Interviewer: The target is the Metanogen output domain-containing protein from Methanoregula.

Target sequence: MPDLKNIPDNVRWHYAAQCAAKLPALYEISFRDALGEKFAVLEQDIWMEIAKMVKEIAHTSSFPTGNAKEIAKAVQNATIILFGPEYGGEIMEVSDDGAVILVKRCPFLVHSDTLSSDHERAFSRCMALTLTAVPILNKDYTARFVRAMCTGDKRCEVKIEKKPPVSKKEEKTGVKK

Starting binder: MSRARAILMIKVSFFSKAVENGYGIDLDDPDVIELRELVERLARNPDDLDDATYDRMRELLHRQFMGR

Modelled complex:
């Protein structure tokens, strides 16, 4: 008897996650001629909202976010939940309070290639999602893209680290005499 | 509009949204202060994006969101 309950949860999750990973490229292809550059700007609002879902997932699932490694794990876990288990990567500690999310497989990029979307404009999705999610999870931390597949690298490397202390130019008083 | 300028404006848009929402931008950072002034000037006169301004904004955005 065909019944939704007879479809395993992991199969249902897989299809939902594939849909979520494919939709951005489909919207781009469908709307880019009509909207031009405005599409990428509007899309940023969407991904900044998805960054709030990353926080919601972390809170609901009790993922800790007190240091760079924990934040990196929270971002990775939430991204897998939302976009599927094919999100291939690992987390590397690079200092006492610094971590890198290493991504070797990206479901967004697979669909972007298939649909011939512009990779550098598509990179704006990950920028809006990841660079927003990290400070939302913990205001003392920031993220940067050391490498990005969308810009031609073999893998993505997102570095998460504590924000520098308030920038001040302490004058180095060189005595000139 | 050239592709390079379009990509710049996408990054400017994200920067402006991040400032507005308080997402990970240090408002006391001299780079951020300069970038905000350039963005406001460009908003008042979009035709003011000459090559020197483009190069400077691209550098500041890169230091903010990419690389080291």
């Amino acid at each position: 008897m065909p019944d939704l309950k007879n479809i395993p949860d992991n199969v249902r999750w897989h299809y939902a996650a594939q849909c979520a990973a494919k939709l951005p490229a489909l919207y781009e292809i469908s709307f880019r001629d009509a909207l031009g550059e405005k599409f990428a700007v509007l899309e940023q609002d969407i991904w900044m909202e998805i960054a709030k879902m990353v926080k919601e997932i972390a809170h609901t699932s009790s993922f800790p976010t007190g240091n760079a490694k924990e934040i990196a794990k929270a971002v990775q876990n939430a991204t897998i939940i939302l976009f599927g288990p094919e999100y291939g990567g690992e987390i590397m500690e690079v200092s006492d309070d610094g971590a890198v999310i290493l991504v070797k497989r990206c479901p967004f990029l697979v669909h972007s290639d298939t649909l011939s979307s512009d990779h550098e404009r598509a990179f704006s999705r990950c920028m809006a999602l990841t660079l927003t999610a990290v400070p939302i999870l913990n205001k003392d931390y920031t993220a940067r893209f050391v490498r990005a597949m969308c810009t031609g690298d073999k893998r993505c490397e997102v570095k998460i680290e504590k924000k520098p202390p308030v920038s001040k130019k302490e004058e180095k008083t060189g005595v000139k005499k | 509009m050239s592709r390079a300028r379009a990509i710049l404006m996408i990054k400017v848009s994200f920067f402006s949204k991040a400032v507005e929402n308080g997402y990970g931008i240090d408002l006391d950072d001299p780079d951020v202060i300069e970038l905000r002034e350039l963005v406001e000037r460009l908003a008042r006169n979009p035709d003011d994006l000459d090559d020197a301004t483009y190069d400077r904004m691209r550098e500041l955005l890169h230091r903010q969101f990419m690389g080291r």

Designer: Every structure and binding change here is a computed prediction, not a measurement.

Interviewer: The first trial is Y23R. The binder's Y23 sits in a loop, resting against the target's M48, T132 and I136. What happens?

Designer: Predicted binding is much weaker, and the binder cannot be placed reliably. Arginine probably fits poorly because it brings a charge to a largely nonpolar patch. The starting design remains the reference, the one each trial builds on and is compared with.

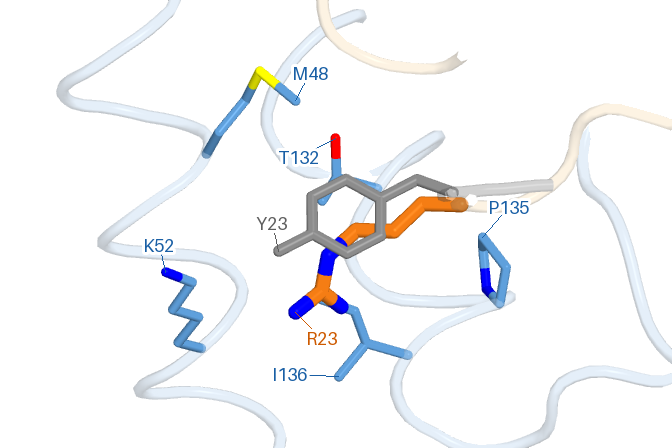
Y23R laid onto the earlier pose, with the old side chain gray, the new one orange, and target M48, T132 and I136 blue. In every panel, a dashed line is a polar contact in that particular model; some don't hold up in repeat predictions, and the text doesn't count them.

Interviewer: Next come K17E, Q64W and F65L. In helix 1, K17 forms a salt bridge with target D45. In helix 3, Q64 grazes target R144, while F65 meets target L131 and pairs backbones with target F145.

Designer: Together they are expected to hurt badly, leaving no dependable pose. Glutamate may repel the target's D45, but the three effects cannot be separated.

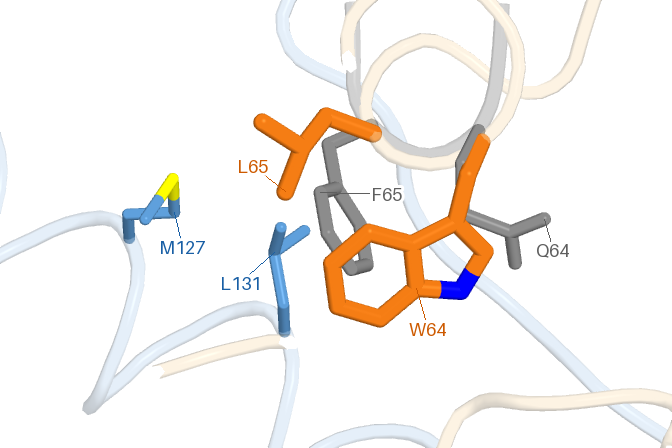
F65L and Q64W laid onto the earlier pose, with target M127 and L131.

Interviewer: What about A18L? That helix 1 alanine only brushes target M48.

Designer: It is predicted to boost binding and joins the reference. Leucine lightly touches target M48 and T132, while binder K17 loses its packing against target D45. Extra nonpolar bulk may help, though such faint contacts explain little.

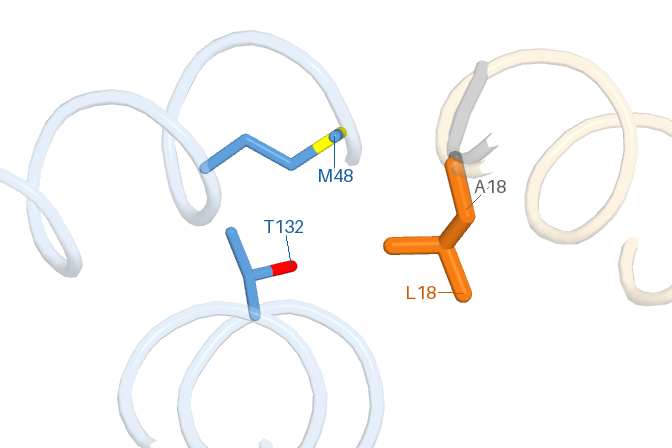
A18L beside target M48 and T132.

Interviewer: Then F14L with D28S. F14, in helix 1, lies against target M48, M127, A128 and L131. The loop residue D28 hardly reaches target K169.

Designer: Predicted binding is stronger, so both carry forward. L14 retains target M127 and A128 and the backbone hydrogen bond to target Q44, while S28 has no lasting contact. Binder K11 now meets target M127, binder L18 reaches target L131, and the backbone of binder G24 bonds to target T142. Leucine may let the helix settle better, but neither mutation is tested alone.

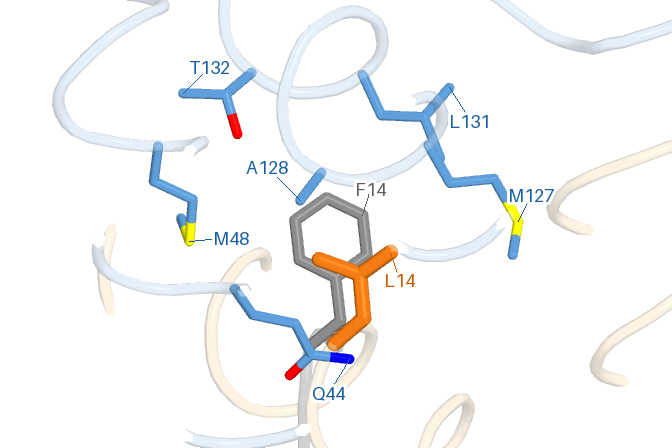
F14L among target Q44, M48, M127, A128 and L131.

Interviewer: How do L14V and F65S fare? L14 rests on target M127 and A128, and F65 on target M127 and L131.

Designer: They are predicted to diminish binding sharply. The binder shifts, V14 loses target A128, and S65 merely skims target A143 and R144, without the backbone bond to target F145. Shrinking both side chains probably leaves the hydrophobic surface poorly covered.

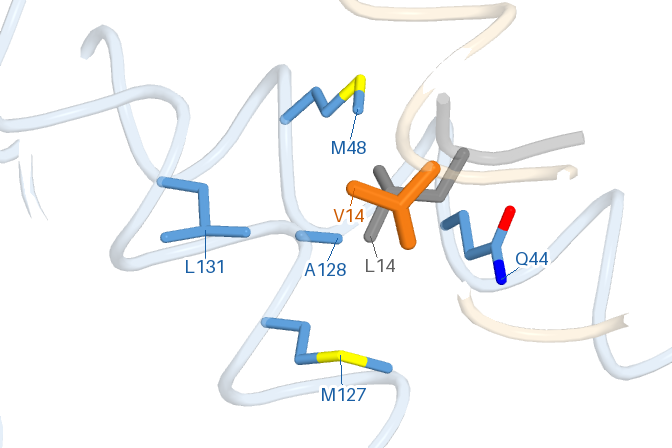
L14V with target Q44, M127 and A128.

Interviewer: And K17L? The lysine hydrogen-bonds to the target's Q44 and V41 backbone, pairs with its D45 and leans on its M48.

Designer: Predicted binding is far weaker. Leucine keeps only target M48, which binder L18 now also presses against. That nonpolar contact apparently cannot replace the salt bridge and hydrogen bonds of lysine's charged tip.

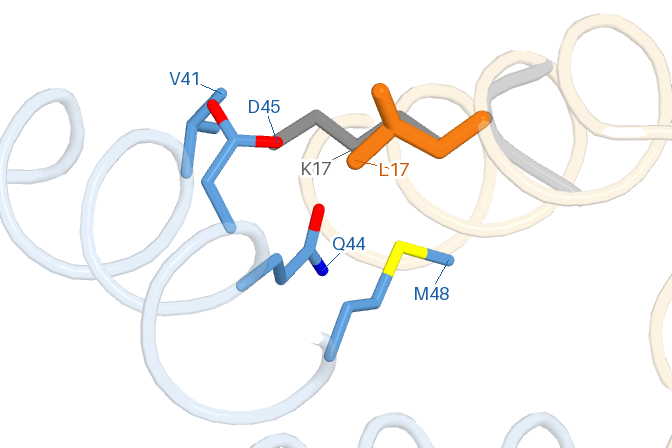
K17L with target V41, Q44, D45 and M48.

Interviewer: A6V changes a helix 1 alanine that touches target E37. What follows?

Designer: Predicted binding is about the same, so the reference stays. Valine touches the same glutamate, and binder G24 loses its bond to target T142. The added bulk seems to find nothing new to hold.

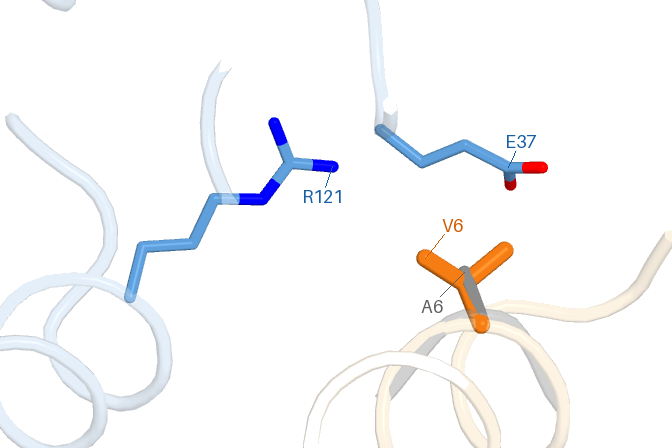
A6V near target E37 and R121.

Interviewer: Next are K11V, L18K and R68I. K11 and L18, in helix 1, contact target M127 and L131 respectively, and the terminal R68 lies along target R144.

Designer: This set is expected to hurt greatly, and no trustworthy pose emerges. A charge beside the target's L131 is a plausible cause, although either other mutation could contribute.

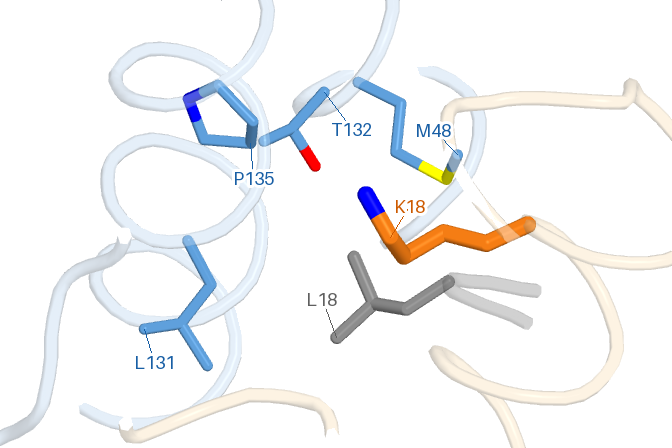
L18K with target M48, L131, T132 and P135.

Interviewer: What of K11Y, S13A and T53D? K11 touches target M127, and nearby S13 meets target V41 and hydrogen-bonds to target Q44. T53, in helix 3, has no consistent target partner.

Designer: Predicted binding is essentially unchanged, and none is kept. Y11 still reaches target M127, D53 stays unengaged, and A13 keeps target V41 without the hydrogen bond. That bond looks dispensable, unless the mutations offset one another.

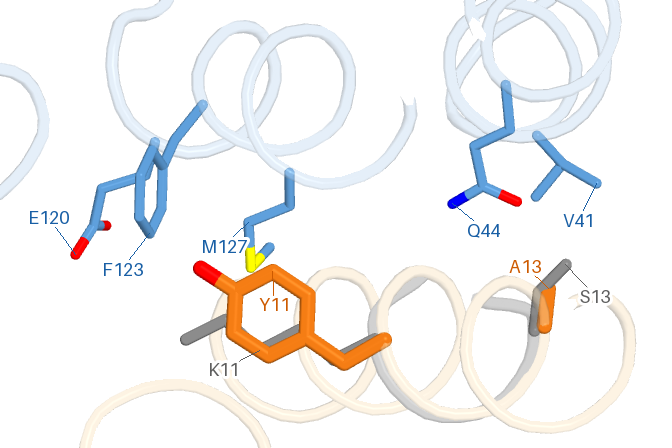
K11Y and S13A with target V41, Q44 and M127.

Interviewer: Now L14K, replacing the leucine against target M127 and A128.

Designer: Binding is predicted to be much weaker, with the binder's placement uncertain. Burying a charged amine against those nonpolar side chains is probably costly.

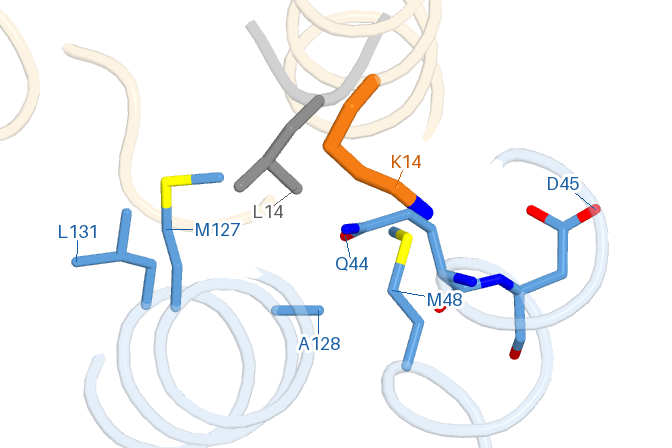
L14K amid target Q44, M127, A128 and L131.

Interviewer: And F65D? The ring covers target M127 and L131, and its backbone pairs with target F145.

Designer: It is predicted to diminish binding severely. The pose moves, with new salt bridges from D65 to target R144 and from binder R68 to target D153. The backbone pairing goes, and binder M66 leaves target F123 and F145. The new charge pairs apparently cannot repay those losses.

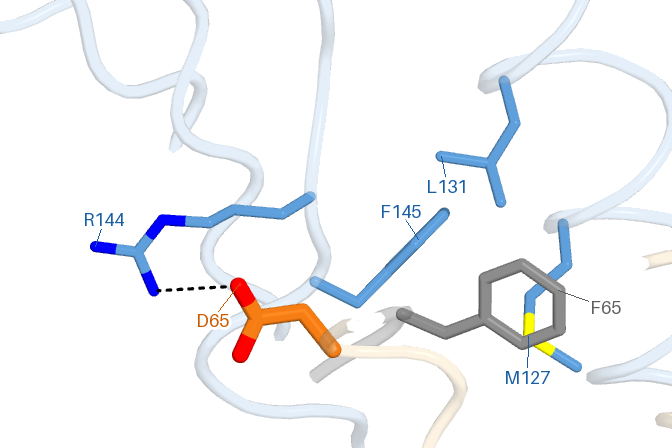
F65D with target M127, L131, R144 and F145.

Interviewer: What does F65L alone do at that same site?

Designer: Predicted binding is weaker. Leucine preserves the contacts with target M127 and L131 and the backbone pairing, so the partners alone don't explain it. Perhaps the broader ring covers them more fully.

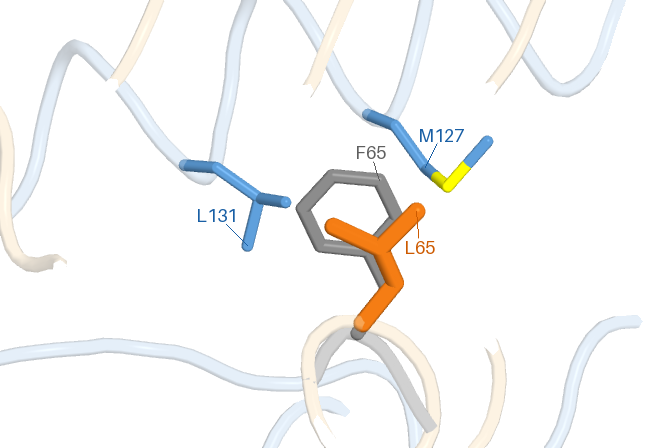
F65L beside target M127 and L131.

Interviewer: Then I7V, in helix 1, where isoleucine rests against target E120.

Designer: No real change in binding is predicted, and the reference keeps isoleucine. Valine scarcely reaches that glutamate, suggesting the contact contributes little.

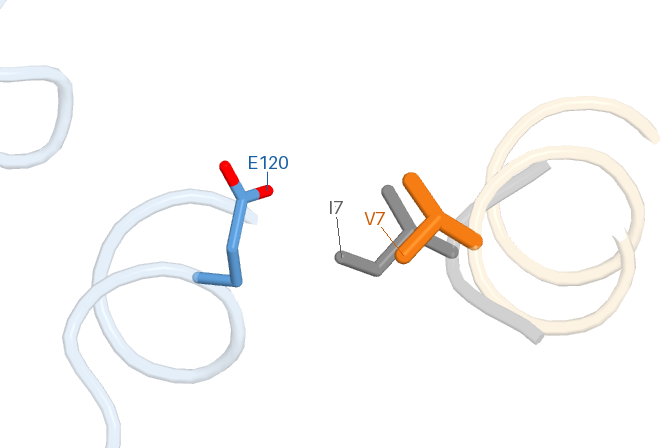
I7V beside target E120.

Interviewer: How about L14D, at the leucine facing target M127 and A128?

Designer: It is expected to hurt heavily, and no reliable arrangement appears. Since lysine behaves similarly, the likely problem is stripping water from a charge of either sign.

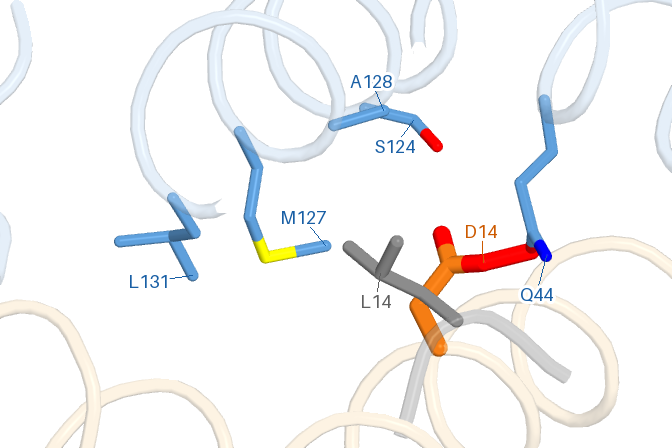
L14D with target Q44, S124, M127 and A128.

Interviewer: Next, K11Y, Y23E and M66I. K11 touches target M127, and Y23 spans target M48, T132, P135 and I136. M66, in the tail, contacts target F123 and F145, with a backbone bond to target R144.

Designer: The combination is predicted to diminish binding. E23 retains only target P135, and I66 only target F123. Y11 bonds to the target's E120 backbone and touches its S124 and M127. Lost nonpolar contact at binder positions 23 and 66 probably outweighs the gains, though neither is isolated.

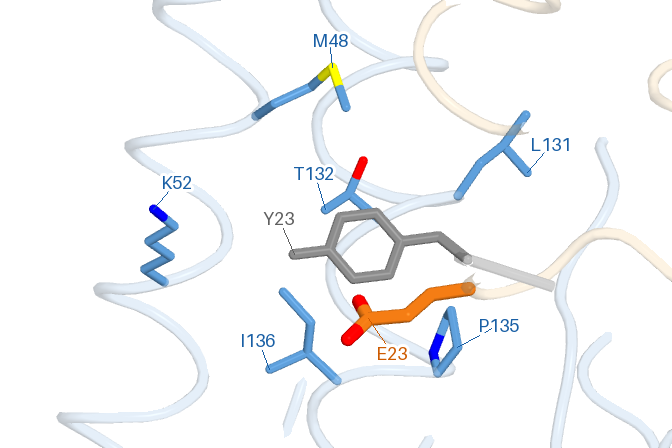
Y23E with target M48, T132, P135 and I136.

Interviewer: What about R3V, I10V and F65Q? In helix 1, R3 forms a salt bridge with target D118, and I10 meets target A40. F65 covers target M127 and L131.

Designer: Predicted binding comes out far weaker. V3 loses its hold on the target, V10 keeps its contacts, and Q65 gives up target M127. Losing the ring fits the other results at position 65, but the missing salt bridge may matter too.

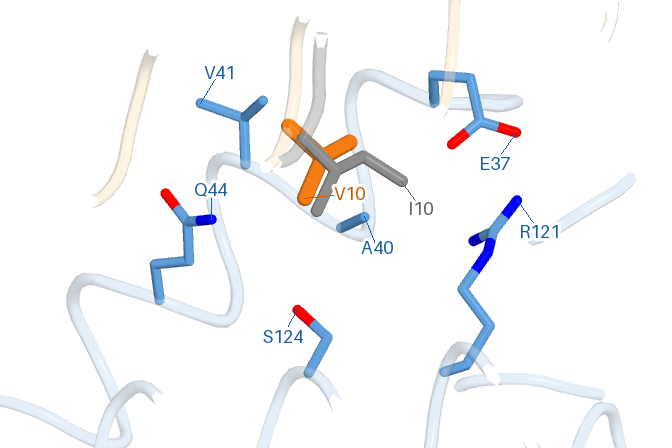
I10V with target A40, Q44 and R121.

Interviewer: Now M9R, S13A and V39A. S13 contacts target V41 and Q44. Neither M9, in helix 1, nor V39, in helix 2, steadily engages the target.

Designer: These are expected to help, and all enter the reference. A13 keeps target V41, while R9 and A39 remain unengaged. Binder R63 and R68 gain backbone hydrogen bonds to target R144 and K159 respectively, and binder K11 leaves target M127. The tail may sit better, but contacts at the mutated positions don't explain the gain.

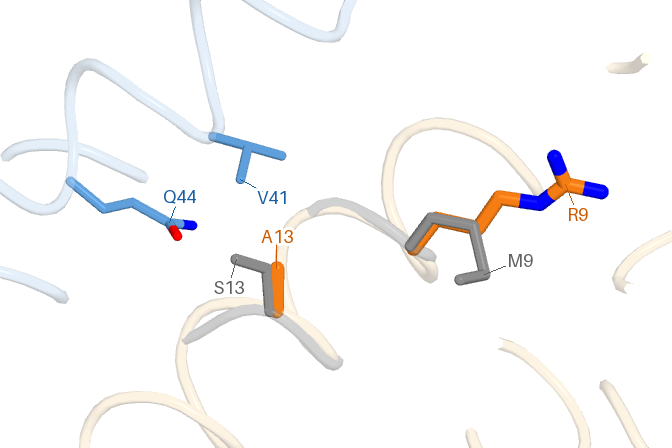
S13A and M9R with target V41 and Q44.

Interviewer: And R3Y with L14T? R3 pairs with target D118, and L14 nestles against target Q44, M127 and A128.

Designer: Much weaker binding is predicted. Y3 hydrogen-bonds to target D118 and touches target E120. T14 bonds to target Q44 and keeps target A128 but loses target M127. Binder I10 and K17 both lose their hydrogen bonds to target Q44. A small polar residue at 14 may disturb that network, though R3Y could share responsibility.

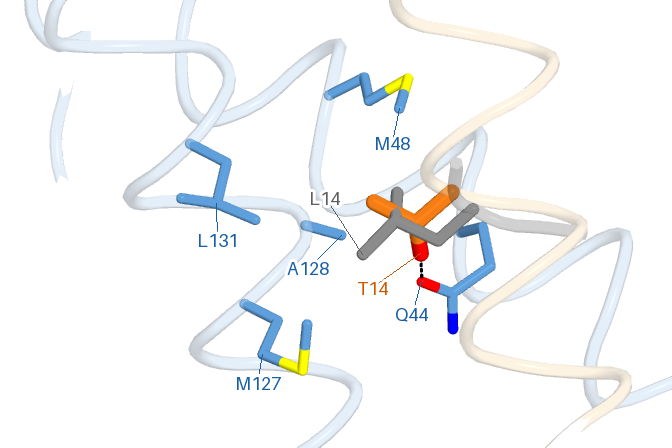
L14T with target Q44, M127 and A128.

Interviewer: Which design comes out best overall?

Designer: The one carrying M9R, S13A, F14L, A18L, D28S and V39A. Its interface is confidently modelled, and its predicted binding is far stronger than the starting design's.

Final binder: MSRARAILRIKVALFSKLVENGYGIDLSDPDVIELRELAERLARNPDDLDDATYDRMRELLHRQFMGR

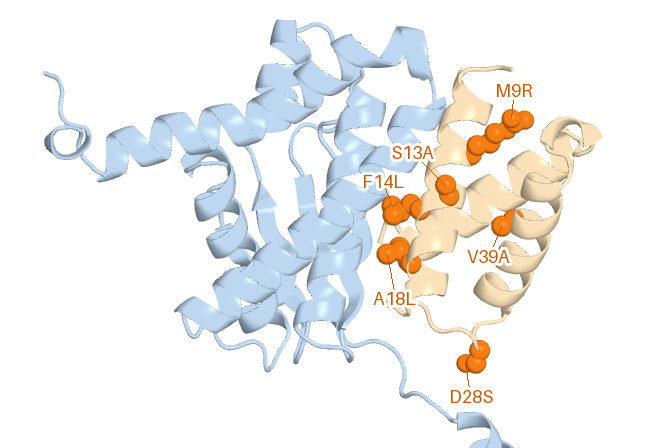
The final complex, with the target pale blue, the binder pale orange and side chains that differ from the start as orange spheres.

Interviewer: So what does this target want from a binder?

Designer: The predictions favor nonpolar cover over the target's M48, M127, A128, L131 and I136, bordered by polar contacts. On the binder, that means leucines at 14 and 18, tyrosine at 23, and phenylalanine at 65, where even leucine falls short. They favor lysine at 17 to engage target Q44 and D45, and a tail in which M66 meets target F123 and F145 while F65 and G67 pair with the target's strand.

Binder positions 6, 7 and 13 appear to tolerate conservative changes. The predictions argue against a charge at 14, aspartate at 65 and leucine at 17. Less certainly, since the evidence comes from combined mutations, they also disfavor charges at 18 or 23 and small or polar side chains at 14 or 65.